Researcher: The target is a SET domain-containing protein from Clupeocephala, possibly just one domain of it: MEMSATRPQRAKRNAKQDAAYYCSLGKDKEGFEAKYIDSFKGRGVFSCRPFEKGDFLFEYRGEVITKKEQENRERIYHNALKVFMFDFQFNGQQLCVDAAREDGSLGRLVNDDEVNPNSKIKVTRVDGRPHLCLFAIKDIGSGEEITYNYGNSDWPWRSKVVI

The starting binder is a nanobody: QVQLVETGGGLVQAGGSLRLSCAASGSTSSIYKYGWFRQAPGKEREFVATINVLDGSTYYADSVKGRFTISRDNGKNMVYLQMHSLKPEDTAIYYCAARAVYYYGGGRPLFYWGQGTQVTVSS

A model of the two together, with the target as the first chain:
Amino acid sequence: MEMSATRPQRAKRNAKQDAAYYCSLGKDKEGFEAKYIDSFKGRGVFSCRPFEKGDFLFEYRGEVITKKEQENRERIYHNALKVFMFDFQFNGQQLCVDAAREDGSLGRLVNDDEVNPNSKIKVTRVDGRPHLCLFAIKDIGSGEEITYNYGNSDWPWRSKVVI
Amino acid sequence: QVQLVETGGGLVQAGGSLRLSCAASGSTSSIYKYGWFRQAPGKEREFVATINVLDGSTYYADSVKGRFTISRDNGKNMVYLQMHSLKPEDTAIYYCAARAVYYYGGGRPLFYWGQGTQVTVSS
Repeated sequence: MEMSATRPQRAKRNAKQDAAYYCSLGKDKEGFEAKYIDSFKGRGVFSCRPFEKGDFLFEYRGEVITKKEQENRERIYHNALKVFMFDFQFNGQQLCVDAAREDGSLGRLVNDDEVNPNSKIKVTRVDGRPHLCLFAIKDIGSGEEITYNYGNSDWPWRSKVVI
Repeated sequence: QVQLVETGGGLVQAGGSLRLSCAASGSTSSIYKYGWFRQAPGKEREFVATINVLDGSTYYADSVKGRFTISRDNGKNMVYLQMHSLKPEDTAIYYCAARAVYYYGGGRPLFYWGQGTQVTVSS
């Protein structure tokens, strides 16, 4: 990677290589901050510098669990914790990222925007394991809030009426 | 899936009062917050007020404190914004908003918005 590969601060590393790097580290790259917005929205994630369409932003990090384990936890969790579960499919298996634990990561703080989102989540394979990664779907300016449309995701098993 | 429909907008003289209503329908049991936002021509949409469904707590933007009151009608899925002492700078399209979580199939919170209702305050 370092022999001829570009580093994240250079626009030369492609988005998938960038995502694999940070997913392997278990850390978010610099260039973002979590901020309080208002009493209705709570917190959100904001860009501290420009990003281009297609750029990797950060992972929706949490514990990857089976559908059965998700169902078990949903019987126990307070509704406020259930909001951090993200269902997805990988290798034909239904899985969930449980991000209920406050771990300092950014992905769990990103708000939905059905009208004008600037990112989307994609299942990304890293070392044979699934990761949920946010990628820009348009150019993002410094100071702009990172948002995605939950109902417009590529999950074929999810209700398409979440809009 | 949540639908929000605002009513009660209109033209009012400065110093007057107006009451906005928001009817929520669909999967309303999944809603845990309601809010009102407004957008004046050429400006960004701004927060006005919010109410928590579980504990009834309310919060207001500084610009409307003491003049506006958000409330809800338990069991009827109605949210209200009572506005008093209206000023020309309150002129905007007012949007009802809801934040909801769908229990089954994973629970990512979503924002829902109404179509808006126009409030015009003449001097």

Where do they meet?

Modeller: Numbering each chain sequentially, the target's D38 to K41 loop rests against the binder's framework and all three CDRs. CDR3 also reaches target V83 and the aromatic group Y60, F86, Y148 and Y150. All structures and outcomes here are computed predictions, not measurements.

Researcher: What do G35Q and G106E do?

Modeller: In CDR1, G35 grazes target F40, while in CDR3 the G106 backbone hydrogen-bonds to target D87. Predicted affinity decreases, and the binder has no reliable placement. Either larger side chain may crowd the interface.

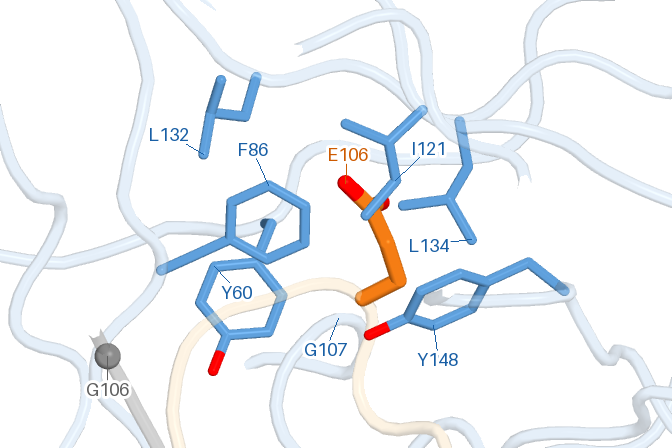
G106E overlaid on the earlier pose near target Y60, F86 and Y148, with the old residue gray, the new orange and the target blue. Each close-up shows one of several predicted models, with close polar atoms joined by dashes; a bond that most other predictions lack is treated as absent in the text.

Researcher: And K33Y with G35W, both in CDR1?

Modeller: K33 hydrogen-bonds to the target's S39 backbone and lies against F40, which G35 brushes. The pair gives a predicted loss. The pose becomes uncertain, perhaps because two added aromatics cannot fit around that loop.

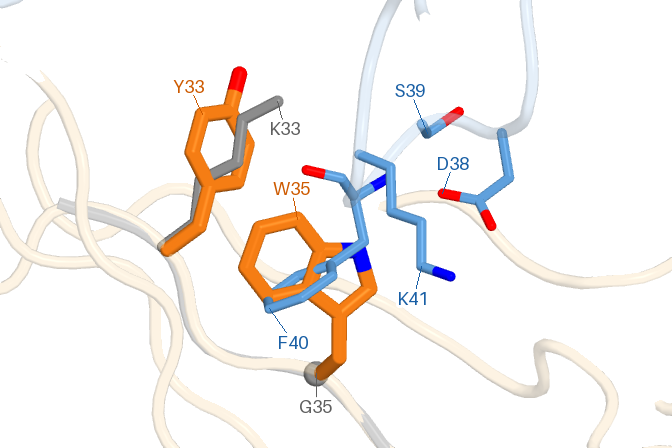
K33Y and G35W overlaid on the earlier pose beside target D38 to K41.

Researcher: How about Y102P, P109A and F111D in CDR3?

Modeller: Y102 touches target V162, P109 meets target V83, and F111 spans target F40, K41, N111 and D112. Predicted affinity decreases, with no dependable pose. One possible cause is trading a broad ring for a negative charge near target D112.

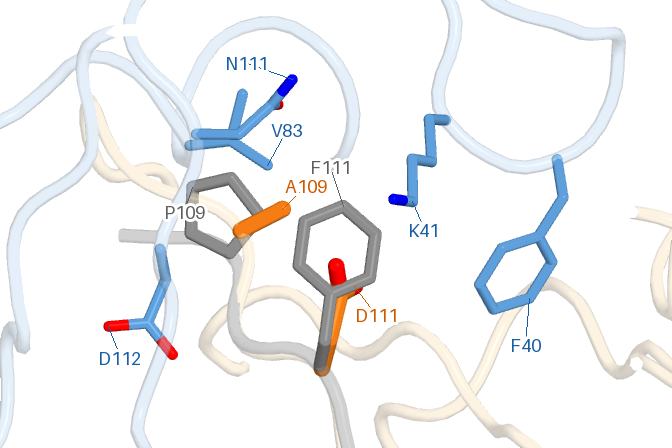
F111D and P109A on the earlier pose, with target F40, K41, V83 and D112.

Researcher: What happens with T50I and Y103F?

Modeller: T50 in CDR2 sits against target S39 and F40, and Y103 in CDR3 against target K82. The result is a predicted loss and an unsettled pose. Both edits remove a hydroxyl, but the contacts don't show why that would matter.

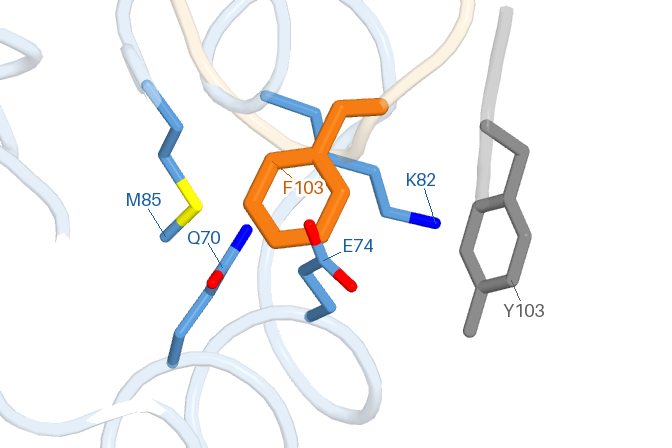
Y103F on the earlier pose, near target Q70, E74 and K82.

Researcher: And Y32D with G105W?

Modeller: Y32 in CDR1 has no stable target contact, and the G105 backbone in CDR3 hydrogen-bonds to target R158. Predicted affinity increases greatly, and both edits carry forward. D32 stays out of steady contact, while the W105 backbone bonds to target Y150 and the binder's F111 backbone to target D112. Binder R99 loses its bond to target K41, and binder Y102 leaves target V162. Replacing a flexible glycine may reseat CDR3, though neither edit is tested alone.

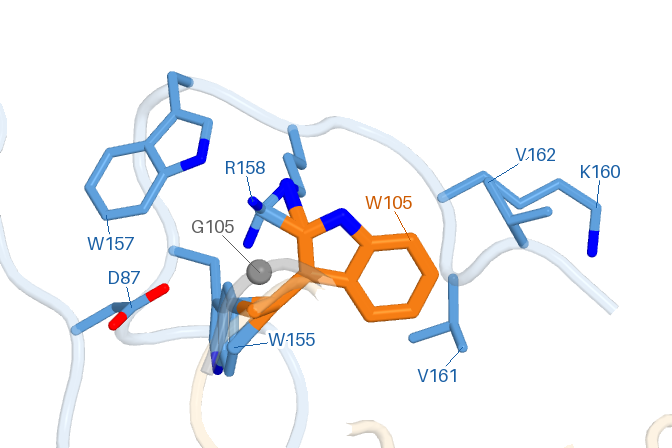
G105W with target D87, W155, W157 and R158.

Researcher: From there, what about Y34T, W105G and F111T?

Modeller: Y34 in CDR1 skims target F40, W105 bonds to target Y150, and F111 covers target F40, K41, N111 and D112. Predicted affinity decreases. T34 remains peripheral, and G105 loses the bond. T111 keeps its backbone bond to target D112 but packs only against F40, so reduced coverage may contribute.

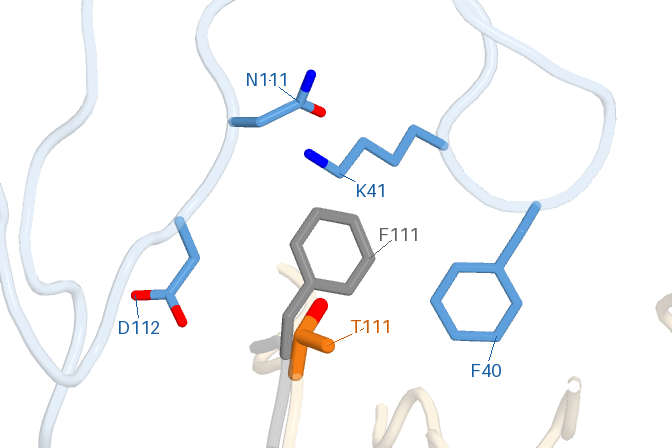
F111T with target F40, K41, N111 and D112.

Researcher: How do Y103N, W105Y and R108I fare?

Modeller: Y103 touches target N79 and K82, and W105 bonds to target Y150. R108 in CDR3 nestles among target Y60, M85, F86 and Y150, hydrogen-bonding to Y148. There is a large predicted loss, with no trustworthy pose. Isoleucine lacks arginine's reach and polar tip, a plausible part of the cause.

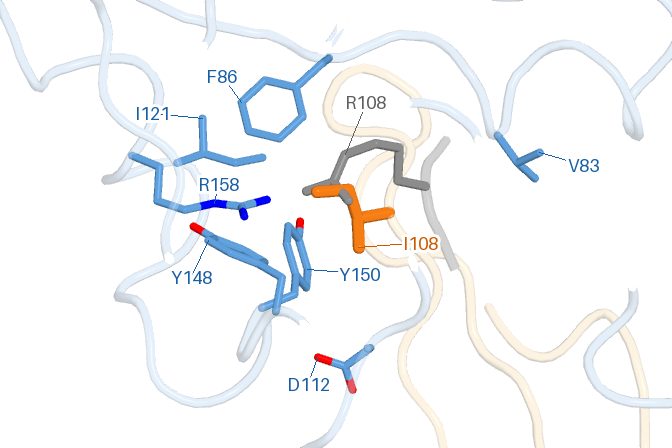
R108I with target F86, Y148 and Y150.

Researcher: And R108Y with F111L?

Modeller: R108 occupies the target's aromatic group, and F111 bridges the target's F40 and D112 loops. Predicted affinity decreases sharply, and the placement is unclear. Tyrosine may be too rigid to follow arginine's path, and leucine offers less surface than phenylalanine.

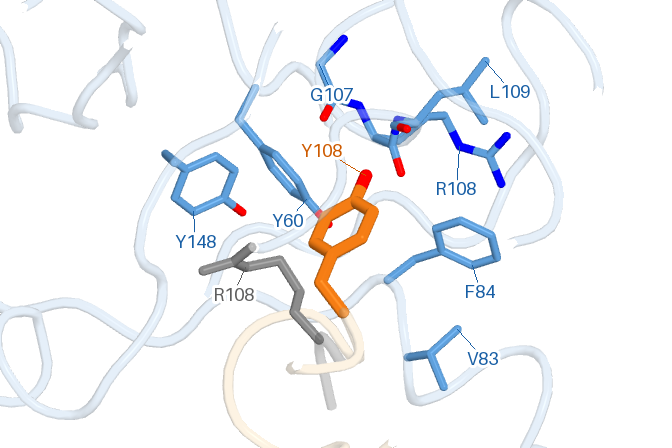
R108Y on the earlier pose, near target Y60, V83 and Y148.

Researcher: What about P109A and Y112F?

Modeller: P109 rests on target V83, and Y112, also in CDR3, grazes target E114. This design shows a predicted loss. A109 only brushes target V83 and D112, while F112 behaves much like the tyrosine. Proline's packing or stiffness may be what is missing.

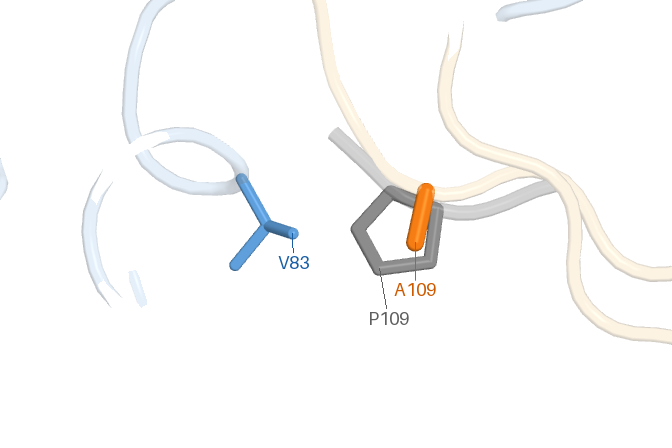
P109A beside target V83.

Researcher: And L110Q with F111Q?

Modeller: L110 in CDR3 leans on target Y150, and F111 lies across the target's F40 and D112 loops. Predicted affinity decreases steeply. No clear pose emerges, possibly because polar amides replace two hydrophobic contacts with target rings.

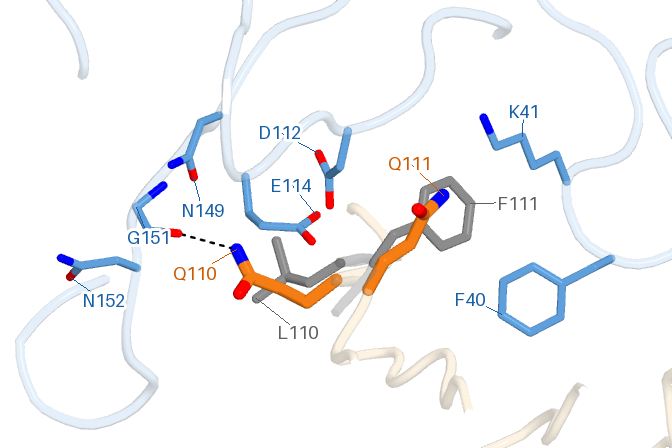
F111Q and L110Q with target F40, K41, D112 and G151.

Researcher: What do Y34F, Y103W and R108S do?

Modeller: Y34 grazes target F40, Y103 meets target N79 and K82, and R108 bonds to target Y148 amid the aromatics. The predicted loss is large and the pose unresolved. Serine is probably too short to stand in for arginine, although the other edits may contribute.

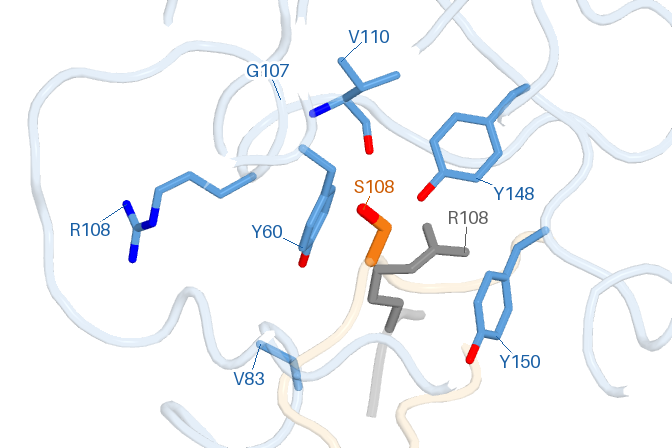
R108S on the earlier pose, near target Y60, Y148 and Y150.

Researcher: How about G106F and L110F?

Modeller: The G106 backbone bonds to target D87, and L110 contacts target Y150. Predicted affinity decreases greatly, leaving no convincing placement. This stretch of CDR3 may lack room for two more rings.

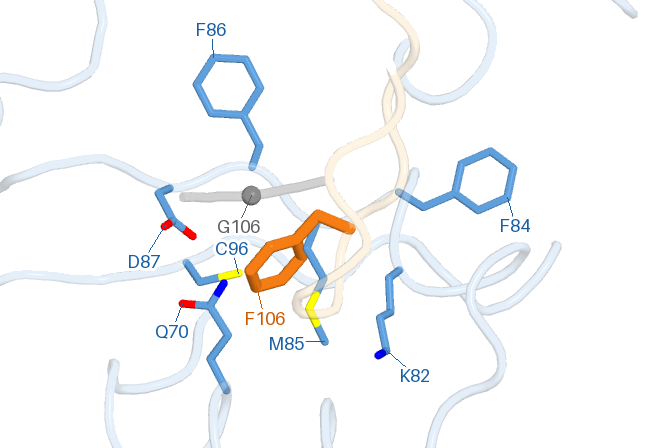
G106F on the earlier pose, near target K82, M85 and D87.

Researcher: And S27H with Y102S?

Modeller: S27 in CDR1 touches target I163, and Y102 now lies against target V161. The pair brings a predicted gain and becomes the best design so far. H27 packs against target V162 and I163 and hydrogen-bonds to the V162 backbone, while S102 only skims target V161. The added hold on the target's tail may outweigh the lost ring.

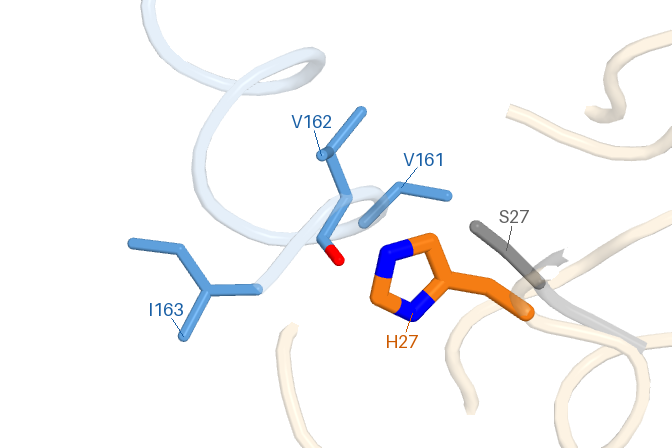
S27H with target V161, V162 and I163.

Researcher: What happens with H27S, P109A and F111N?

Modeller: H27 holds that tail, P109 meets target V83, and F111 spans the target's F40 and D112 loops. A large predicted loss follows, without a reliable pose. Shrinking three contacting side chains probably removes too much packing.

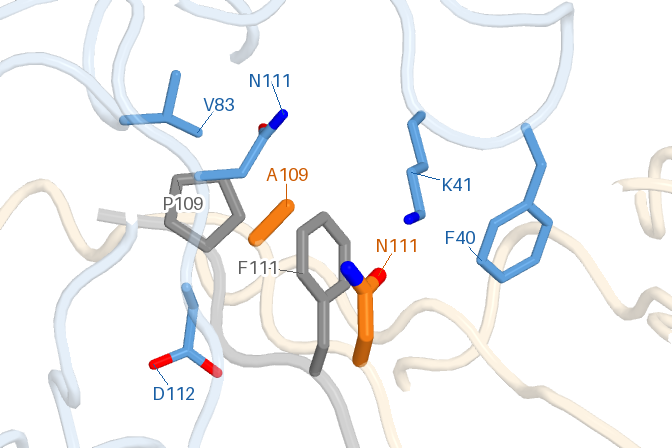
F111N and P109A with target F40, K41, V83 and D112.

Researcher: And Y34L, Y103N and Y112F?

Modeller: Y34 brushes target F40, and Y112 target E114 and R158. Y103 touches target N79 and bonds through its backbone to target K82. Predicted affinity decreases. L34 remains marginal, N103 bonds to target E74, F112 packs against target E114, and binder L110 gains target D112. These apparently fail to offset losing the Y103 contacts and binder H27's packing against target I163.

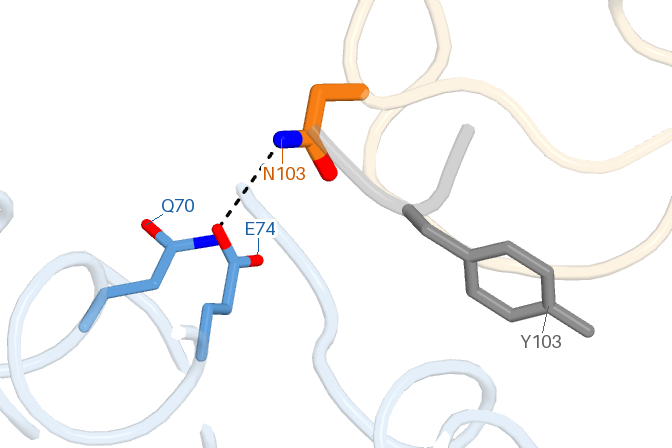
Y103N near target Q70 and E74, with the old binder overlaid on the new pose.

Researcher: What about Y34W, R99K and L110V?

Modeller: Y34 skims target F40, R99 in CDR3 presses against that same ring, and L110 contacts target Y150 and R158. Predicted affinity increases, so all three are kept. W34 and K99 meet target F40 much as before, V110 lies against target Y150 and G151, and binder F111 loses its packing against target D112. Compact valine may fit better, but the contacts don't clearly explain the gain.

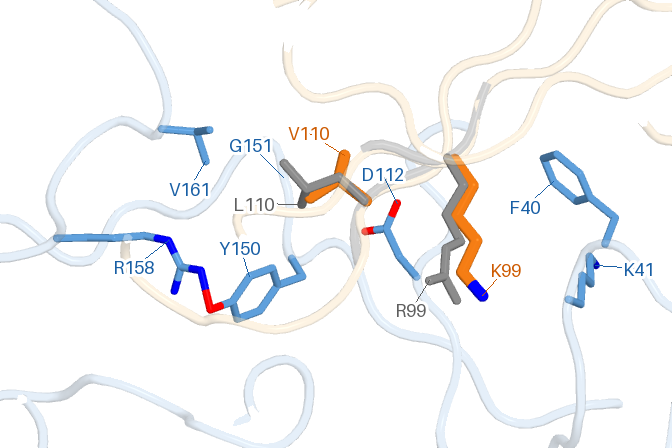
L110V and R99K with target F40, Y150 and G151.

Researcher: And A97M with F111G?

Modeller: A97 in CDR3 touches target F40. F111 covers target F40, K41 and N111, with a backbone bond to D112. Predicted affinity decreases markedly, and the pose is uncertain. Glycine removes the ring altogether, while methionine may crowd target F40.

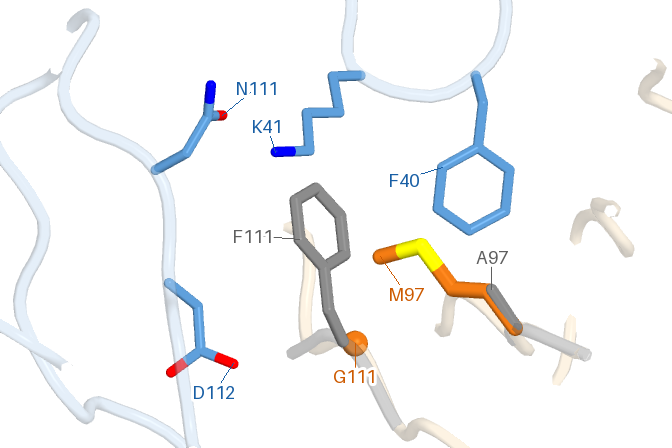
F111G and A97M on the earlier pose, with target F40, K41, N111 and D112.

Researcher: How do Y103N, G106A and G107R fare?

Modeller: Y103 contacts target N79 and K82, G106 grazes target E74 and K82, and G107 bonds backbone to backbone with target K82. The predicted loss is large. N103 has no lasting contact, A106 only brushes target R158, and framework W113 leaves target K41. R107 forms salt bridges with target E74 and D87 and packs against Q70 and M85, but lies near the target's positive K67. That repulsion and the lost backbone bonds may outweigh the new pairings.

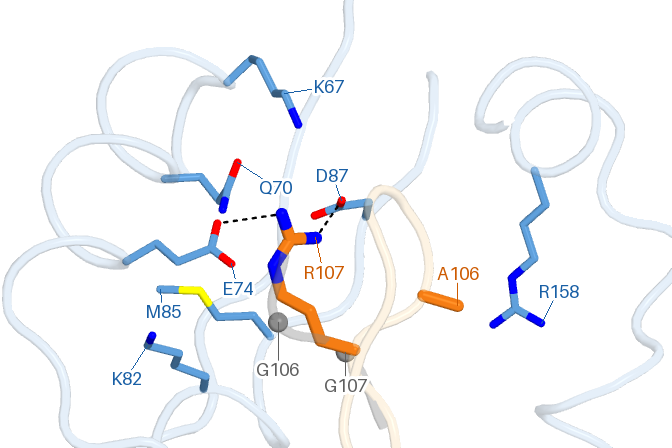
G107R and G106A with target K67, E74, K82 and D87.

Researcher: Which design is best overall?

Modeller: The one carrying S27H, Y32D, Y34W, R99K, Y102S, G105W and L110V, with a confident modelled interface and a large predicted gain over the start: QVQLVETGGGLVQAGGSLRLSCAASGHTSSIDKWGWFRQAPGKEREFVATINVLDGSTYYADSVKGRFTISRDNGKNMVYLQMHSLKPEDTAIYYCAAKAVSYYWGGRPVFYWGQGTQVTVSS

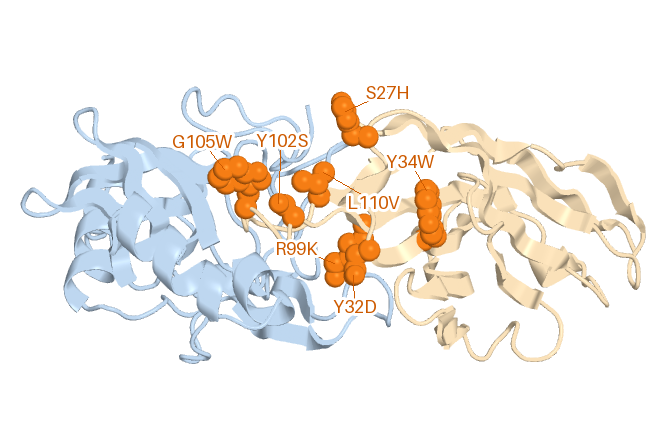
The final complex, with the target pale blue, the binder pale orange and side chains that differ from the start as orange spheres.

Researcher: What does this target want from a binder?

Modeller: The predictions favor surrounding target F40 with the binder's aromatic F37, F47 and F111, small T50 and A97, and long K33 and K99. They also favor arginine at binder position 108, reaching among target Y60, F86 and Y150 to hydrogen-bond with Y148 and nearby backbone. Beside it, proline at 109 suits target V83, and a compact hydrophobic residue at 110 suits target Y150. Binder Y103 and G107 hold target K82 through backbone bonds. Binder H27 and W105 arrive with predicted gains, but neither is a steady contact in the final complex.

Since the edits come in groups, individual effects remain inferences. Still, every design replacing binder Y103, R108, P109 or F111, or enlarging G35 or G106, shows a predicted loss. The predictions favor leaving those alone, and keeping existing packing and backbone bonds over trading them for new salt bridges.